Engineer: The target is large ribosomal subunit protein uL14m from Neurospora crassa.

Target sequence: MIQLKTMLNCIDNSGAALVECAMVVGQKRHASIGDRIVVVVQKQRGADSAGMAASSAATKVKRGDIRHAVVVRTKQKVQRRDGSVVRFDDNACVLINKAGDPIGSRINGVVGQELRKKKWSKILSMAPMQA

Starting binder: GYFEGRVFLSRDGNDYTVILYARDDKGEKIRLAFLGKREAEEIQRLFPNLRIIEAADISPESFERPENYADLTRRDYERVMAIVRRYLAESSDN

The predicted pose of the binder on its target:
């Protein structure tokens, strides 16, 4: 369940590796795939791994930054309209600005199909795969 | 020893969250907790210029405005933590 203090993997190239949920936006305490949350960056990508000279010219976030994010995977089981039950192996998110636009330029990994119902079209177009 | 702290308050509806930063000789900690409205206002009284920001309005620019955070001495941090601990204790009583 995504809620206060839940840790999420950040799967974009914004500079965050691991974030912690501070609050769910929308007057609820639990978030599902496609919900907006407030996160604090708890672990940024390491400067030592800066092989990441491939890292874009600018790291967009640092440890301690407070940002919005969209949940893109959850460990919680979700029943879909076709009757199938889906859960992911982790909790993952993508950082967005206040307007809802992704902060990063790439998404590395699978995102949940539920993003379509919530109209996260830019995230969907950036992701290599939906499940 | 050395201490630098900061507090940030956010809300969404009736839900309040405090975000506490603390840095000392051992490193930096970032703590998150729910609060009630009363406790959030109590923290505001410790720091008269501190505002509570709506969760939907959070942006990088929010942290450039001094009214959206308060810098903490060690004593300030302990006072804020006492309020947080009291809230958590009261929330778990029967």
């Amino acid at each position: 369940m995504i809620q206060l203090k839940t840790m999420l993997n950040c799967i974009d190239n914004s500079g965050a590796a691991l974030v912690e949920c501070a609050m769910v936006v929308g007057q609820k305490r639990h978030a599902s795939i496609g919900d907006r949350i407030v996160v604090v960056v708890q672990k940024q990508r390491g400067a030592d791994s800066a092989g990441m000279a491939a890292s874009s010219a600018a790291t967009k976030v640092k440890r301690g930054d407070i940002r919005h994010a969209v949940v893109v995977r959850t460990k919680q089981k979700v029943q879909r309209r076709d009757g199938s039950v889906v859960r992911f192996d982790d909790n993952a998110c993508v950082l967005i600005n206040k307007a809802g636009d992704p902060i990063g330029s790439r998404i590395n990994g699978v995102v949940g199909q539920e993003l379509r119902k919530k109209k996260w079209s830019k995230i969907l177009s950036m992701a290599p795969m939906q499940a | 020893g050395y201490f630098e702290g900061r507090v940030f308050l956010s809300r969404d509806g009736n839900d309040y969250t405090v975000i506490l930063y603390a840095r000392d000789d051992k490193g930096e900690k970032i703590r998150l907790a729910f609060l009630g409205k009363r406790e959030a206002e109590e923290i505001q009284r410790l720091f008269p210029n501190l505002r509570i920001i709506e969760a939907a309005d959070i942006s990088p620019e929010s942290f450039e405005r001094p009214e959206n955070y308060a810098d903490l001495t060690r004593r300030d941090y302990e006072r804020v933590m006492a309020i947080v601990r009291r809230y958590l204790a009261e929330s778990s009583d029967n």

Analyst: All structures and binding outcomes here are computed predictions rather than measurements.

Engineer: What happens with Lys29 to Arg and Phe63 to Asp in the binder?

Analyst: Predicted binding is reduced, so the starting design remains the parent, the one each new variant is built on and compared with. Phe63 rests against target Ile66. Asp63 keeps that contact, hydrogen-bonds to its backbone and forms a salt bridge with target Arg67, but sits near the like-charged target Asp65. Arg29 only grazes target Arg63. Elsewhere, binder Tyr21 loses a hydrogen bond. These mixed changes don't single out a cause.

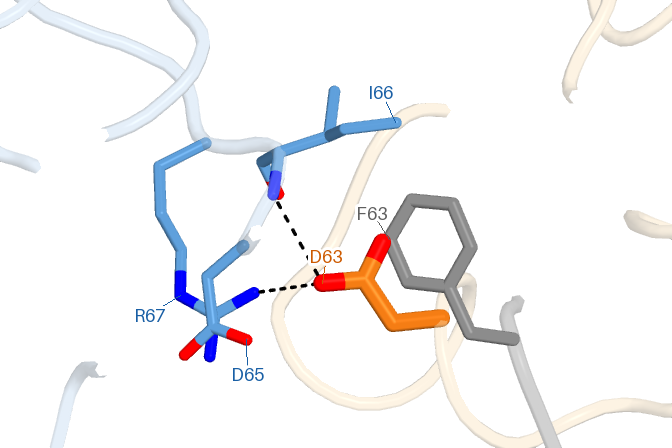
Phe63 to Asp, with the old side chain gray, the new one orange, and target Asp65, Ile66 and Arg67 blue. Throughout, dashed lines are the polar contacts of just the one model drawn; the description keeps to bonds found in a majority of the models.

Engineer: How about Ile19 to Gln with Phe34 to Val?

Analyst: That variant is far inferior by the score. In the parent, Ile19 on the second strand contacts target Val40 and Ile66, while Phe34 on the third meets target Leu4 and Arg29. The variant can't be placed reliably on the target. A polar amide may suit that hydrophobic patch poorly, and valine has less reach than phenylalanine, so either swap could be responsible.

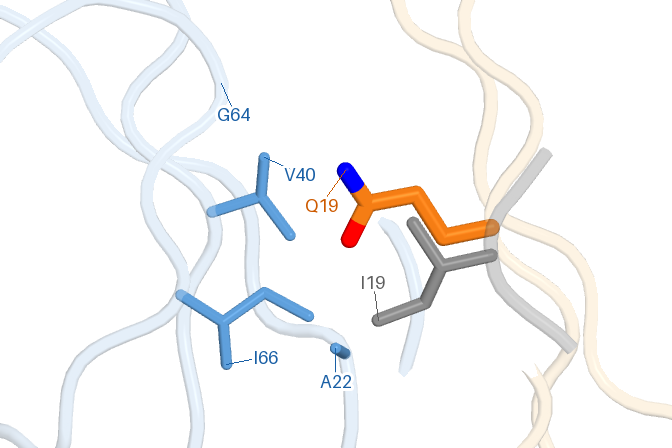
Ile19 to Gln, shown with target Ala22, Val40, Gly64 and Ile66.

Engineer: What if Phe63 to Asp comes with Ile58 to Val?

Analyst: Predicted binding is slightly improved, and this becomes the parent. In its loop, Val58 keeps isoleucine's contacts with target Val38 and Ile66 and adds target Arg67 and His68. Asp63 again bonds to the backbone of target Ile66 and pairs with target Arg67. The smaller hydrophobic side chain may let the loop settle more snugly, though neither swap is tested alone.

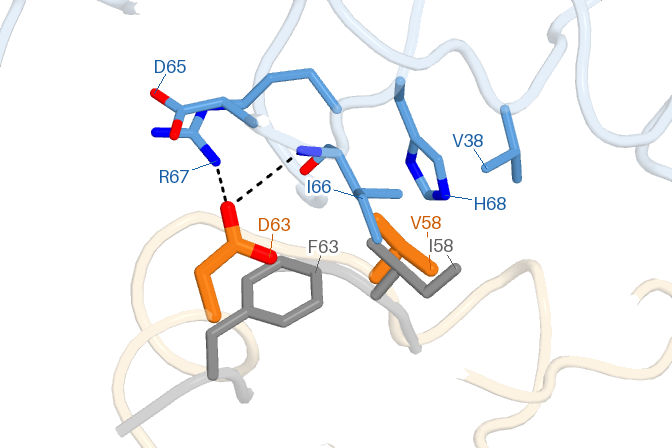
Ile58 to Val and Phe63 to Asp, with target Val38, Asp65, Ile66, Arg67 and His68.

Engineer: And Tyr21 to Lys plus Leu32 to Pro?

Analyst: Predicted binding is essentially unchanged, so the parent stays. Lys21 preserves tyrosine's hydrogen bond to the backbone of target Gly64, while its packing shifts to target Ile66. On the third strand, Pro32 retains leucine's contacts with target Glu20, Ala22 and Val40, gives up target Leu4, and gains a backbone hydrogen bond to target Lys5. Gains and losses may roughly cancel.

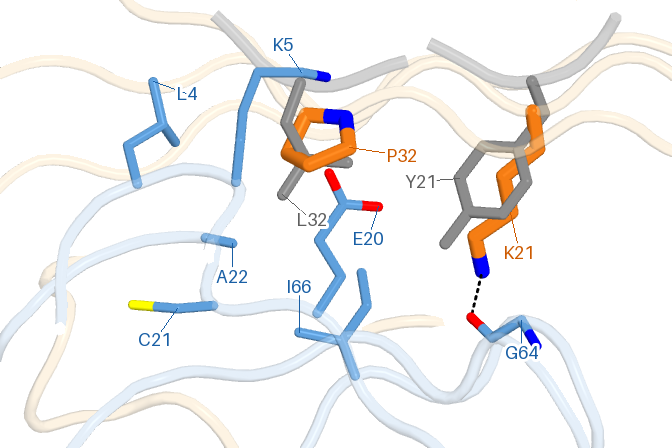
Leu32 to Pro and Tyr21 to Lys, with target Leu4, Lys5, Glu20, Ala22, Gly64 and Ile66.

Engineer: What do Asp12 to Tyr, Ala55 to Met and Ala56 to Ser do?

Analyst: They are expected to hurt badly and aren't kept. Asp12 on the first strand hydrogen-bonds to the target backbone at Gly26 and Gln27, whereas Tyr12 holds only the Gly26 bond. Met55 reaches target Val38 but loses alanine's backbone bond to target His68, and position 56 stays peripheral. Binder Asp15 also loses its salt bridge, and binder Thr17 its bond to target Ala22. The added bulk plausibly disturbs several polar contacts at once.

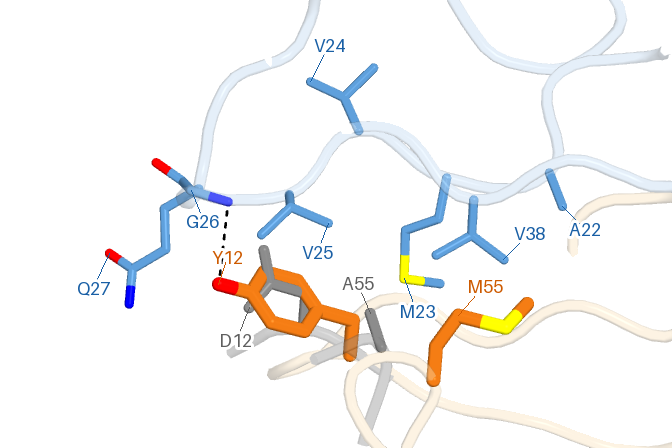
Asp12 to Tyr and Ala55 to Met, with target Met23, Val25, Gly26, Gln27 and Val38.

Engineer: How does the binder fare with Asp15 to Arg, Leu32 to Pro and Phe34 to Glu?

Analyst: The predicted effect is positive, and all three swaps enter the parent. Pro32 again trades contact with target Leu4 for the backbone bond to target Lys5. Arg15 still lies against target Arg29 but forfeits aspartate's salt bridge to it. Glu34 merely brushes target Leu4, where phenylalanine packed firmly. These contacts don't readily explain the gain, and proline also appeared in a neutral variant, so it can't simply take the credit.

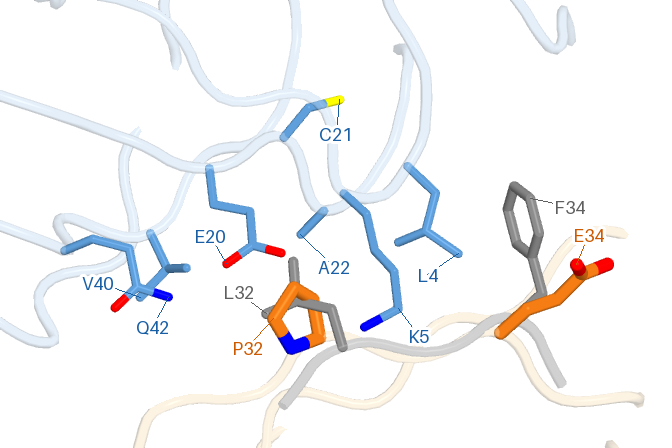
Leu32 to Pro and Phe34 to Glu, with target Leu4, Lys5, Glu20, Ala22 and Val40.

Engineer: What about Ile30 to Gln and Ala56 to Gln?

Analyst: This pair is predicted to weaken binding, so the parent stands. On the third strand, Gln30 keeps the contact with target Val40 and the backbone bond to target Gln42, but shifts from target Arg63 to Gly64. Gln56 hardly engages the target. Isoleucine may better suit the valine and the nonpolar stem of that arginine, although the swap isn't isolated.

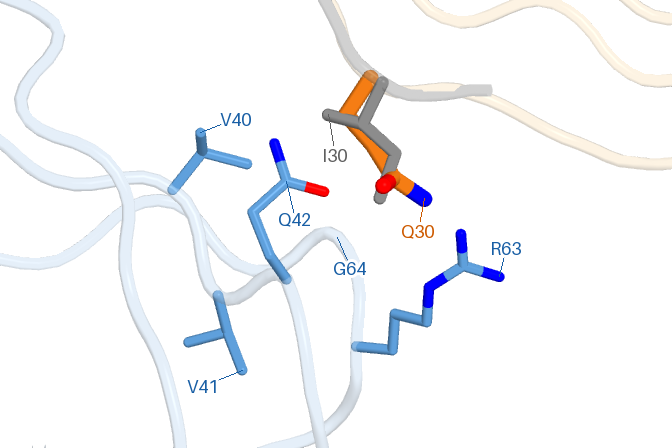
Ile30 to Gln beside target Val40, Gln42, Arg63 and Gly64.

Engineer: Suppose the swaps are Arg11 to Ala, Tyr16 to Val and Pro60 to Gln.

Analyst: Predicted binding is sharply reduced, and the variant is dropped. No dependable bound arrangement emerges. In the parent, Arg11 and Tyr16 only skim target Met23, and Pro60 lightly meets target Ile66 and Arg67, so direct contacts explain little. These residues might instead support the binder's own strands and second helix.

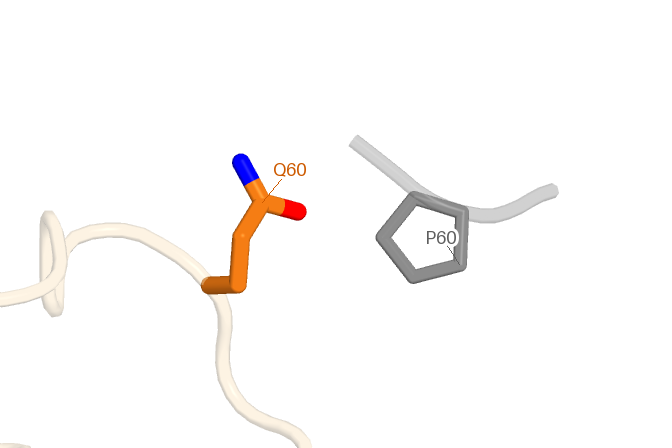
Pro60 to Gln, with the old binder overlaid on the new pose and no target residue near enough to draw.

Engineer: What comes of Ile52 to Val with Ala56 to Asp?

Analyst: The variant is about level by the score, and the parent is retained. Neither residue at loop position 52 makes lasting contact with the target. Asp56, like alanine, sits at the fringe near target Val25 and His68. It also approaches target Arg36 and Lys98 without forming a salt bridge, which may be why the charge adds little.

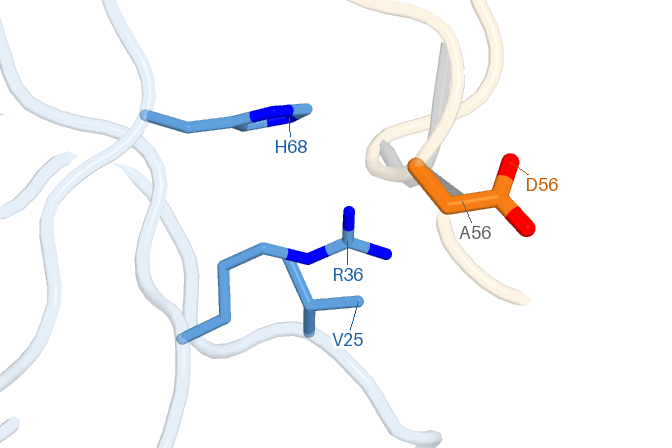
Ala56 to Asp near target Val25, Arg36 and His68.

Engineer: And Ser10 to Ile together with Lys29 to Arg?

Analyst: They are predicted to strengthen binding, and both are carried forward. Ser10 on the first strand grazes target Met23, and Ile10 extends that light contact to target Val38 and Ile66. Arg29 just reaches target Arg63, whereas lysine had no steady partner. Binder Val58 and Pro60 also gain packing against target Arg67. A nonpolar residue facing the hydrophobic patch seems a reasonable fit, but the benefit may be indirect.

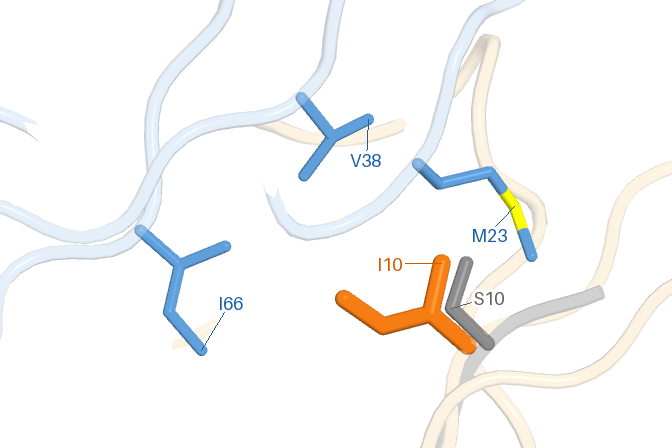
Ser10 to Ile, with target Met23, Val38 and Ile66.

Engineer: How do Arg11 to Ala and Gly13 to Trp compare with that parent?

Analyst: The variant is inferior by the score and is set aside. Trp13 lies against target Gln27, which glycine scarcely reached, and position 11 stays marginal. However, backbone bonds disappear between binder Glu28 and target Arg63, and between binder Pro32 and target Lys5. Replacing a flexible loop glycine could shift the strands, but losing Arg11 could also matter, since both variants lacking it fall behind.

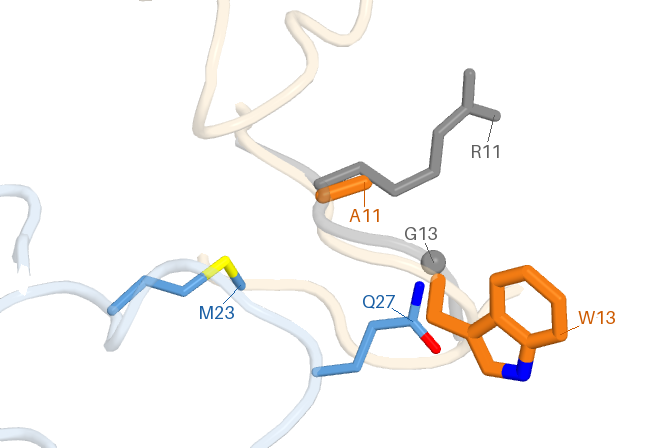
Gly13 to Trp and Arg11 to Ala, with target Met23 and Gln27.

Engineer: What is the effect of Ile19 to Val and Leu35 to Ile?

Analyst: The predicted effect is neutral, leaving the parent in place. Val19 keeps contact with target Ile66 and exchanges target Ala22 for Val40. Position 35 stays off the interface. Position 19 apparently tolerates a smaller side chain that remains hydrophobic.

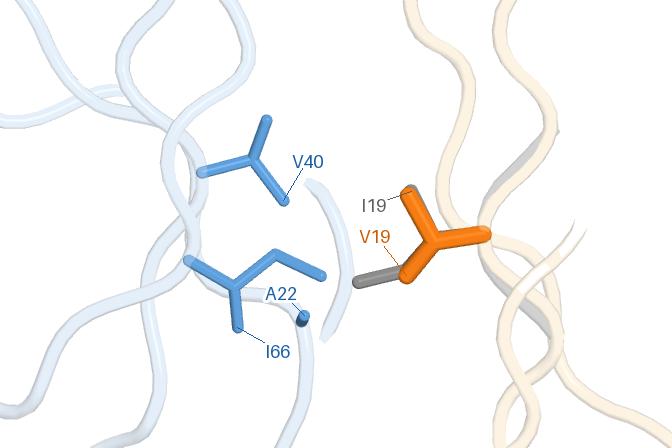
Ile19 to Val among target Ala22, Val40 and Ile66.

Engineer: How about Arg31 to Trp and Val58 to Arg?

Analyst: The predicted effect is strongly negative, so neither is kept. Val58 nestles among target Val38, Ile66, Arg67 and His68. Arg58 loses all of them and lies beside target Arg36, another positive charge. The salt bridge from binder Asp57 to target Lys98 also goes. Trp31 makes only a glancing contact with target Gln42, so a poor fit for the long, charged Arg58 is the likelier explanation.

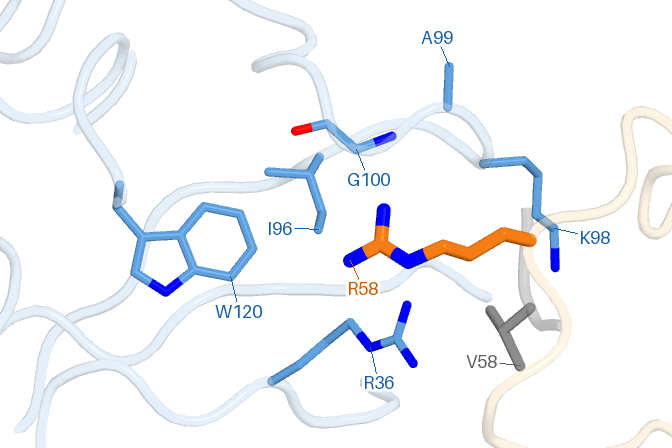
Val58 to Arg, with the old binder overlaid on the new pose and target residues including Arg36, Lys98 and Trp120.

Engineer: What happens with Pro60 to Glu and Asp63 to Thr?

Analyst: Predicted binding is about the same, and the parent stays. Glu60 contacts target Arg67 as proline did. Thr63 rests against target Asp65 and Ile66, giving up aspartate's salt bridge and hydrogen bond but also removing the charge repulsion with Asp65. Those effects may offset each other.

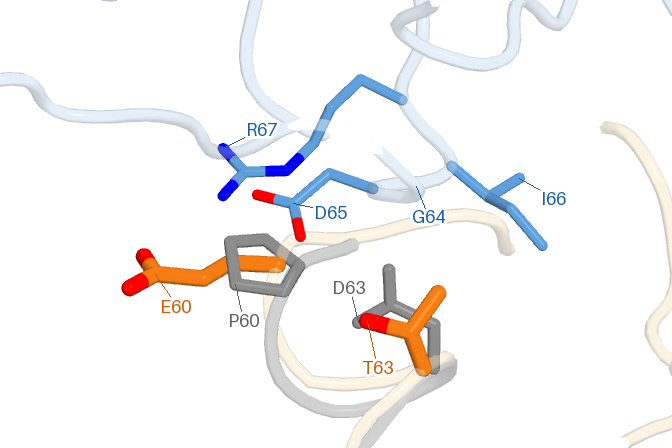
Asp63 to Thr and Pro60 to Glu, with target Gly64, Asp65, Ile66 and Arg67.

Engineer: Which design is best overall?

Analyst: The parent that carries Ser10 to Ile, Asp15 to Arg, Lys29 to Arg, Leu32 to Pro, Phe34 to Glu, Ile58 to Val and Phe63 to Asp. Its predicted binding is greatly improved over the start, and its interface is modelled with confidence.

Final binder: GYFEGRVFLIRDGNRYTVILYARDDKGERIRPAELGKREAEEIQRLFPNLRIIEAADVSPESDERPENYADLTRRDYERVMAIVRRYLAESSDN

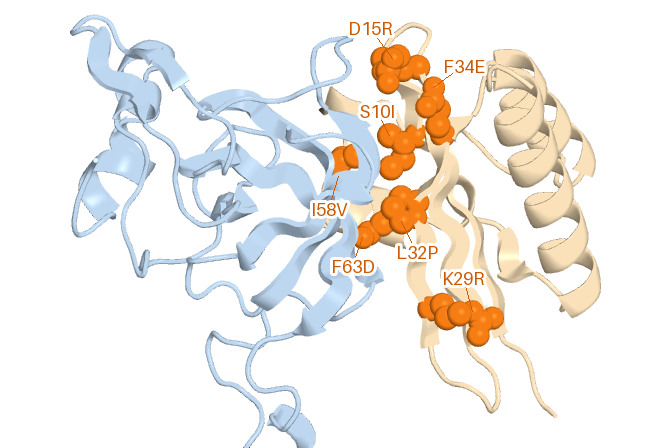
The whole final complex, with the target pale blue, the binder pale orange and side chains that differ from the start as orange spheres.

Engineer: So what does this target want from a binder?

Analyst: The predictions favor hydrophobic cover over target Ala22, Val38, Val40 and Ile66. The binder supplies it with Phe8, isoleucine or valine at 19, Ile30, Pro32 and a compact Val58, with Ile10 nearby. Around that core, binder Asp12 and Thr17 hydrogen-bond to the target backbone, and the binder's own backbone makes bonds at 28, 30, 32 and 55.

Acidic binder residues meet the target's positive charges: Glu28 pairs with target Arg63, Glu34 with target Arg29 in the final model, Asp57 with target Lys98, and Asp63 with target Arg67. That last pairing appears dispensable, since Thr63 with Glu60 scores similarly.

The predictions disfavor variants with glutamine at binder position 19 or 30, arginine at 58, bulky residues at 12, 13 or 55, or alanine at 11, especially alongside Val16 and Gln60. Each of those swaps came with others, so the individual cautions remain inferences.